User: The target is ApaG, a Co2+/Mg2+ efflux protein from Gammaproteobacteria: MNIEAYVDISVKVEYLGVEERGRLFQHAFAYKIRITNFSTHNIQLLDRHWWIFDSDGKLTEVSGEGVVGQTPTFAPNQDFEYTSWALIDTHIGTMKGEFGFIDLETDTRFVVQIPEFTLAHPGVLQ
The starting binder is this nanobody: QVQLQESGGGLVQPGGSLRLSCIASGRTSSINMAGWFRQVPGKERTFVSGIEWGGSDAYYVNSVKGRFTISRDRAKNTVYLQMNSLKPEDTAVYYCAAAVDTAEFDYWGQGTQVTVSS

Modelled complex:
């Protein structure tokens, strides 16, 4: 079974604001992640890896154990949501990533891709 | 590694105030960002407020703007959350968190309960 195809990830973004530091600007975004296990196996989230791009081409890589201090277990059809925060140097950027899981039924590891999503100031989207 | 310990939670009436504290220890020079998250049992853990460790820039979700103030004392390695005009909707476990990067938080405290109830 291609179990990663049965894990759904959705993302919502909220702009929190901008701060000026001389000639530099930092833009803060909250992002809300919803993860749903549509497979028939119990799985556990173990780690995450993010690639964060601003519009000037700056890449920031972030990786670590769990999400928001947690390594949740998902029964079939169970979901988990969390919100976190990112800063970028431009009013628009993107994030994409990967969640690492373990299939608790088979004791095997797999990766779920997090599709690229936009971090944007509301004015840019209008 | 960084260790975080929260304090200051408790029971308060609607309209009241509480001040949460979070003491950081360990490799605190690596901290870039600190913040507060909250979680109601059975619901998601959500961002509330954040502050840059080396500066004074503070960020808030809309539901707490004007009522909550985040601050820090670098000499004491402590982050504070002053919570005013508390509402029953603010009832949650509050977690202090720290990041060494510009996104995602790797270091977490144990949480402190805030209950707003008549």
């Amino acid at each position: 079974m291609n179990i990663e195809a049965y894990v759904d990830i959705s993302v919502k973004v909220e702009y929190l604001g901008v701060e000026e530091r001389g000639r530099l600007f930092q833009h803060a975004f909250a992002y809300k992640i919803r993860i749903t296990n549509f497979s028939t196996h119990n799985i556990q989230l173990l780690d995450r890896h993010w690639w964060i791009f601003d519009s000037d081409g700056k890449l920031t890589e972030v990786s670590g154990e769990g999400v928001v201090g947690q390594t949740p277990t998902f029964a079939p059809n169970q979901d988990f949501e969390y919100t976190s925060w990112a800063l970028i140097d431009t009013h628009i950027g993107t994030m994409k990533g990967e969640f690492g899981f373990i299939d608790l039924e088979t004791d095997t590891r797999f990766v779920v891709q997090i599709p690229e999503f936009t971090l944007a100031h509301p004015g840019v989207l209008q | 590694q960084v260790q975080l310990q929260e304090s200051g939670g408790g029971l308060v009436q609607p309209g009241g105030s509480l001040r949460l504290s979070c003491i950081a220890s360990g490799r605190t020079s690596s901290i870039n960002m600190a913040g507060w998250f909250r979680q109601v049992p059975g619901k998601e853990r959500t961002f509330v407020s954040g502050i840059e460790w080396g500066g004074s820039d503070a960020y808030y979700v809309n539901s707490v703007k004007g009522r909550f103030t985040i601050s820090r004392d670098r000499a004491k390695n402590t982050v504070y959350l002053q919570m005013n005009s508390l509402k029953p909707e603010d009832t949650a476990v509050y977690y202090c968190a720290a990041a060494v990067d510009t996104a995602e938080f790797d270091y977490w405290g144990q949480g402190t309960q805030v209950t707003v109830s008549s």
How does it sit?

Advisor: It lies across the target's beta strands. The binder's M33, F47, Y59 and F105 gather around target W85, while E104 and D106 in CDR3 form salt bridges with target R48. The framework joins in, with R45 and W108 meeting target V68. Numbering is sequential along each chain, not an antibody scheme. Every structure and effect here is a model's prediction, plausible but unmeasured.

User: Take Y59R+T102I. In CDR2, Y59 rests on target E19, A28, W85 and L87, and in CDR3, T102 makes a backbone hydrogen bond with L87. Is the predicted effect on affinity enhancing, neutral or detrimental?

Advisor: Detrimental. The model cannot place this mutant reliably. Losing an aromatic ring from a largely nonpolar patch may be the cause, but the two swaps cannot be separated.

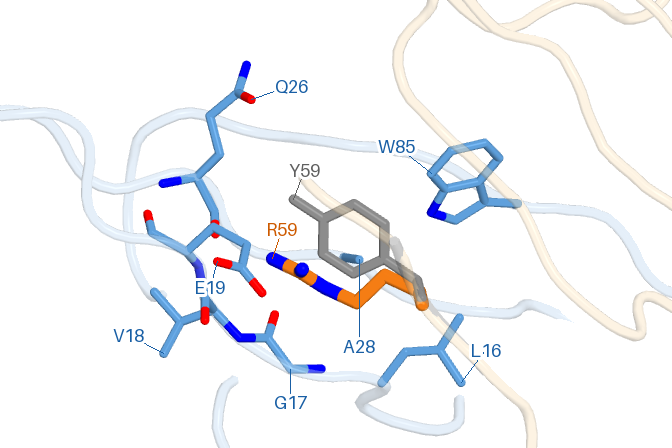
Y59R overlaid on the earlier pose near target E19, A28 and W85, with the old side chain gray, the new one orange and target residues blue. Here and below, any dashes link polar atoms that lie close in one sampled model; the text follows the consensus of the predictions, so the two can differ.

User: D106, in CDR3, pairs with target R48. Would D106E be predicted to mature affinity?

Advisor: No, it is predicted to erode it. E106 only grazes R48, although binder D57 gains contact with target R21. The charge is unchanged, so the salt bridge probably depends on aspartate's shorter reach.

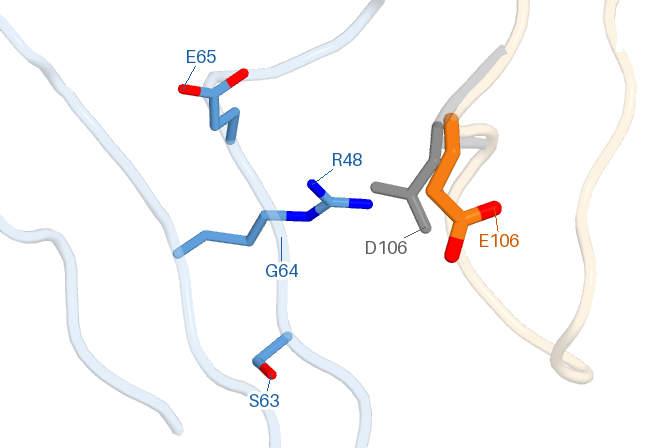
D106E with target R48, S63 and E65.

User: Y59E by itself replaces the ring lying on target E19, A28, W85 and L87. Is the computed effect on affinity positive, negative or null?

Advisor: Strongly negative, and no trustworthy pose emerges. This mutant isolates position 59, which seems to need its ring against that nonpolar surface. A carboxylate may also repel target E19.

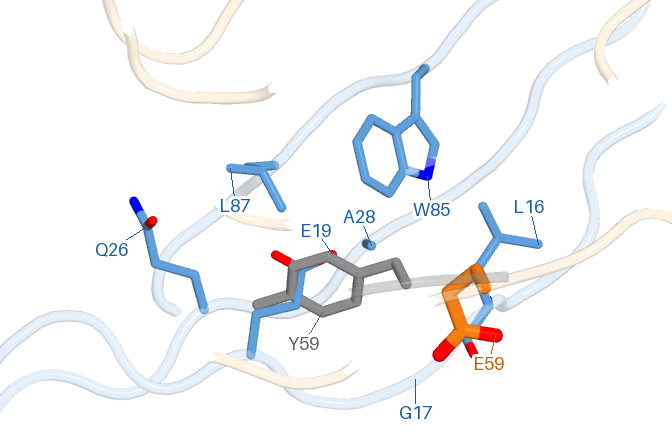
Y59E with target E19, A28, W85 and L87.

User: D57, in CDR2, touches target E19, a like charge. Is binding modelled as tighter or looser after D57R?

Advisor: Neither, really. R57 still touches E19 and hydrogen-bonds to target Q26. Elsewhere the framework gains contacts, while binder E104 loses its hydrogen bond to target W50. Reversing the charge brings no net benefit, so the repulsion probably costs little. The starting design remains the running best.

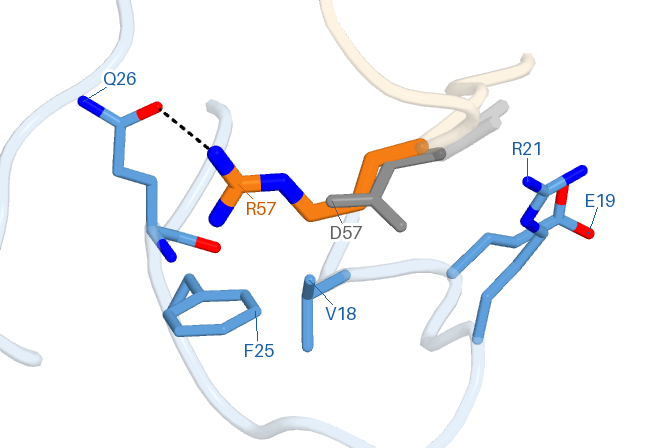
D57R with target E19, R21 and Q26.

User: D101, in CDR3, leans on target V62. Is the D101P mutant expected to bind less or more avidly than the running best?

Advisor: Less avidly, in the model, which finds no convincing placement. Proline restricts the backbone and removes its amide hydrogen, which may disturb the loop's shape here.

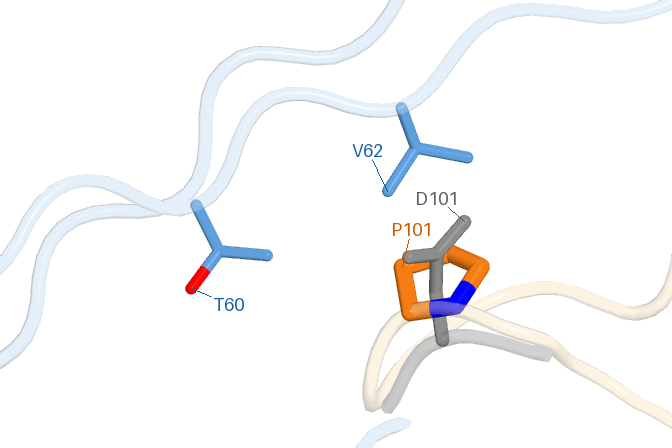
D101P with target T60 and V62.

User: In D57L+A103T, the old D57 touches target E19, and A103, in CDR3, touches target A86. Would this mutant be predicted to bind weaker or stronger than the running best?

Advisor: Weaker, most likely. Its pose is uncertain, so contacts offer no explanation. Leucine may suit the charged surroundings poorly, or branched threonine may fit awkwardly by A86.

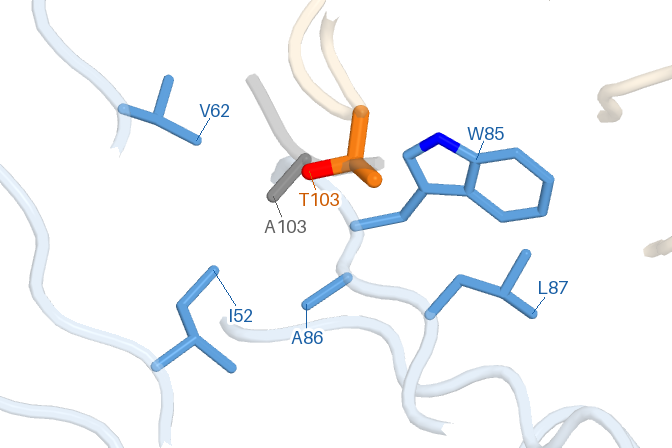
A103T with target I52, W85, A86 and L87.

User: D57N removes the negative charge next to target E19. How would you classify its predicted effect on affinity: enhancing, neutral or detrimental?

Advisor: Neutral. N57 keeps the contact with E19. As with arginine, relieving the repulsion achieves little, perhaps because water screens these charges. The swap is not kept.

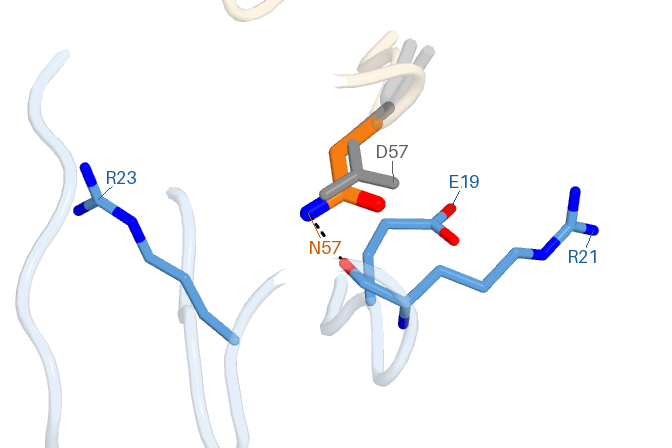
D57N with target E19, R21 and R23.

User: D106M replaces an aspartate that bridges to target R48. Would the model count it as affinity-maturing?

Advisor: No, predicted affinity erodes sharply, and the binder has no dependable pose. Methionine cannot form the salt bridge. Together with D106E, this suggests that both charge and length matter here.

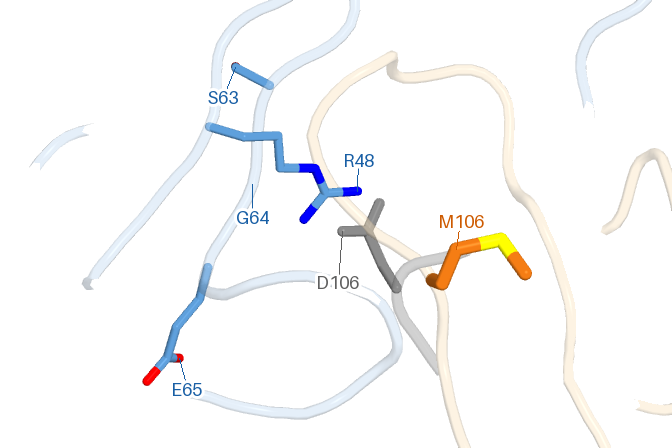
D106M overlaid on the earlier pose near target R48, S63 and E65.

User: A103W changes the small CDR3 residue touching target A86. Is its predicted effect on affinity positive, negative or null?

Advisor: Positive. W103 spreads over target I52, W85, A86 and L87, and hydrogen-bonds with W85 and L87. Binder F37 and F47 gain contacts too, while M33 and T102 let go of target L87, and D101 of target V62. The large ring probably buries nonpolar surface that alanine cannot reach. This mutant becomes the running best.

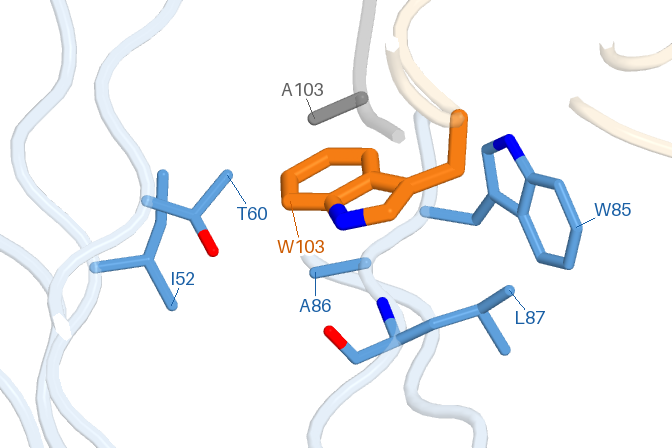
A103W with target I52, W85, A86 and L87, the old binder overlaid on the new pose.

User: On that background, consider W103E+E104D. W103 covers target I52, W85, A86 and L87, while E104 pairs with target R48 and touches V62. Tighter or looser binding in the model?

Advisor: Much looser, with no credible pose predicted. A charge on that nonpolar patch is the likely problem, though this pair alone cannot clear E104D.

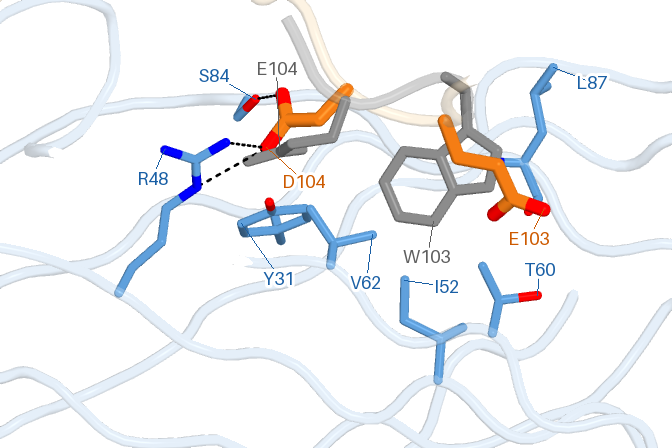
W103E+E104D with target R48, I52, V62 and L87.

User: For M33A+E104D, M33 in CDR1 rests against target W85, and E104 meets target R48 and V62. Is this mutant predicted to bind less or more avidly than the running best?

Advisor: More avidly, by prediction, so both swaps carry forward. A33 hardly reaches W85, while D104 keeps the salt bridge and the V62 contact. Binder E52 now touches target L87, and Y59 hydrogen-bonds to the backbone of target Q26. Smaller side chains may let the surfaces settle together, but neither swap can take the credit alone. The result does point to W103E as the trouble in the previous mutant.

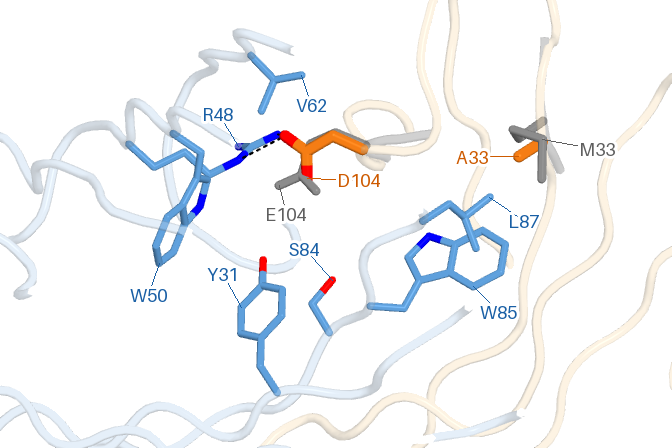
M33A+E104D with target R48, V62 and W85.

User: A58, in CDR2, only brushes target E19. Would A58T be expected to bind weaker or stronger than the running best?

Advisor: Much weaker, most likely. T58 also just brushes E19, and neighboring Y59 loses its hydrogen bond to target Q26. That hardly explains so large a predicted drop, though a branched side chain might distort the binder locally.

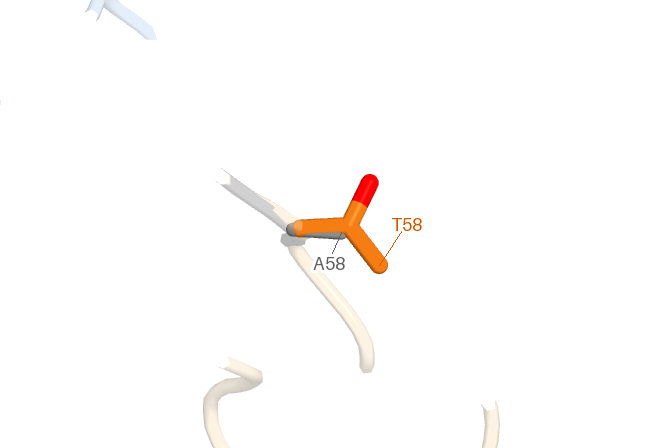
A58T, with no target residue close enough to be drawn.

User: In G50F+D57E, both in CDR2, binder G50 has faint contact with target W85, and D57 sits against target E19. Is the computed effect on affinity enhancing, neutral or detrimental?

Advisor: Severely detrimental, and the model settles on no reliable pose. Since position 57 tolerates arginine and asparagine, I suspect phenylalanine crowds W85, but neither swap is tested alone.

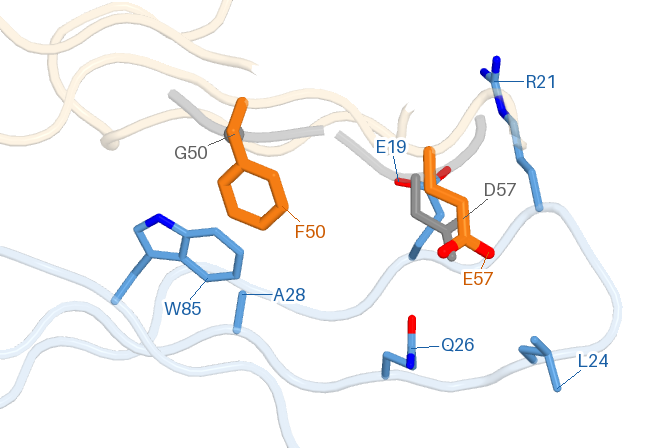
G50F+D57E with target E19, R21 and W85.

User: F105, in CDR3, lies against target W85, and its backbone hydrogen-bonds to target R48. Would F105P be a predicted affinity-maturing change?

Advisor: Yes, it matures predicted affinity and becomes the running best. P105 gives up the W85 contact but keeps the bond to R48. Binder E44 gains a salt bridge with target K32 and D57 touches target R21, while Y59 loses its bond to target Q26. Proline may hold the loop in a shape that presents D104 and D106 to R48.

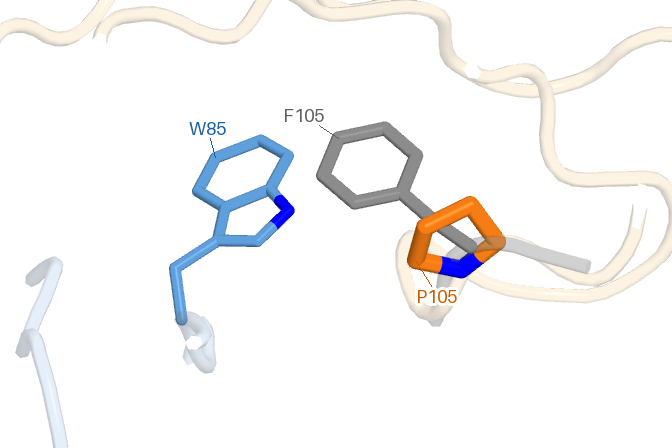
F105P with target W85.

User: W103 now contacts target I52, T60, W85, A86 and L87. Is the modelled effect of W103R on affinity positive, negative or null?

Advisor: Strongly negative. R103 forms salt bridges with target D54 and D89 and still holds L87, but it nears the like charge of target K58 and abandons the rest of the patch. Binder D104 gains hydrogen bonds to target Y31 and S84. These polar gains apparently cannot replace the ring's nonpolar burial.

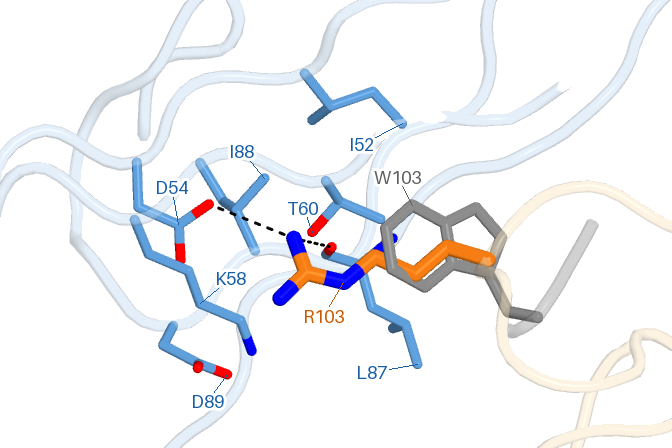
W103R with target I52, D54, K58, L87 and D89.

User: Which design comes out best overall?

Advisor: The one carrying M33A+A103W+E104D+F105P, which has a confidently modelled interface and is predicted to bind far better than the start: QVQLQESGGGLVQPGGSLRLSCIASGRTSSINAAGWFRQVPGKERTFVSGIEWGGSDAYYVNSVKGRFTISRDRAKNTVYLQMNSLKPEDTAVYYCAAAVDTWDPDYWGQGTQVTVSS

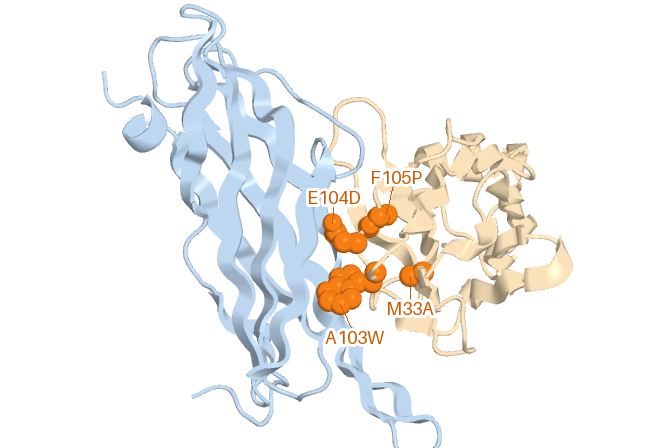
The final complex, with the target pale blue, the binder pale orange and side chains that differ from the start as orange spheres.

User: What does this target want from a binder?

Advisor: The predictions favor aromatic cover for the nonpolar surface around target W85 and L87. Binder W103 supplies it toward target I52 and A86, and Y59 toward target A28. Charged replacements at either position fare badly, even when they make new salt bridges.

At target R48, they favor acidic partners: aspartate specifically at binder 106, and aspartate at 104, whose gain comes jointly with alanine at 33. Proline suits position 105 between them, but not 101.

The binder's framework also contributes in the model, with F47 on target L16 and W85, F37, R45 and W108 at target V68, and E44 paired with target K32, though no mutant tests these. Position 57 accepts aspartate, asparagine or arginine about equally. The predictions favor keeping alanine at binder 58 and, less certainly, avoiding bulk at binder 50.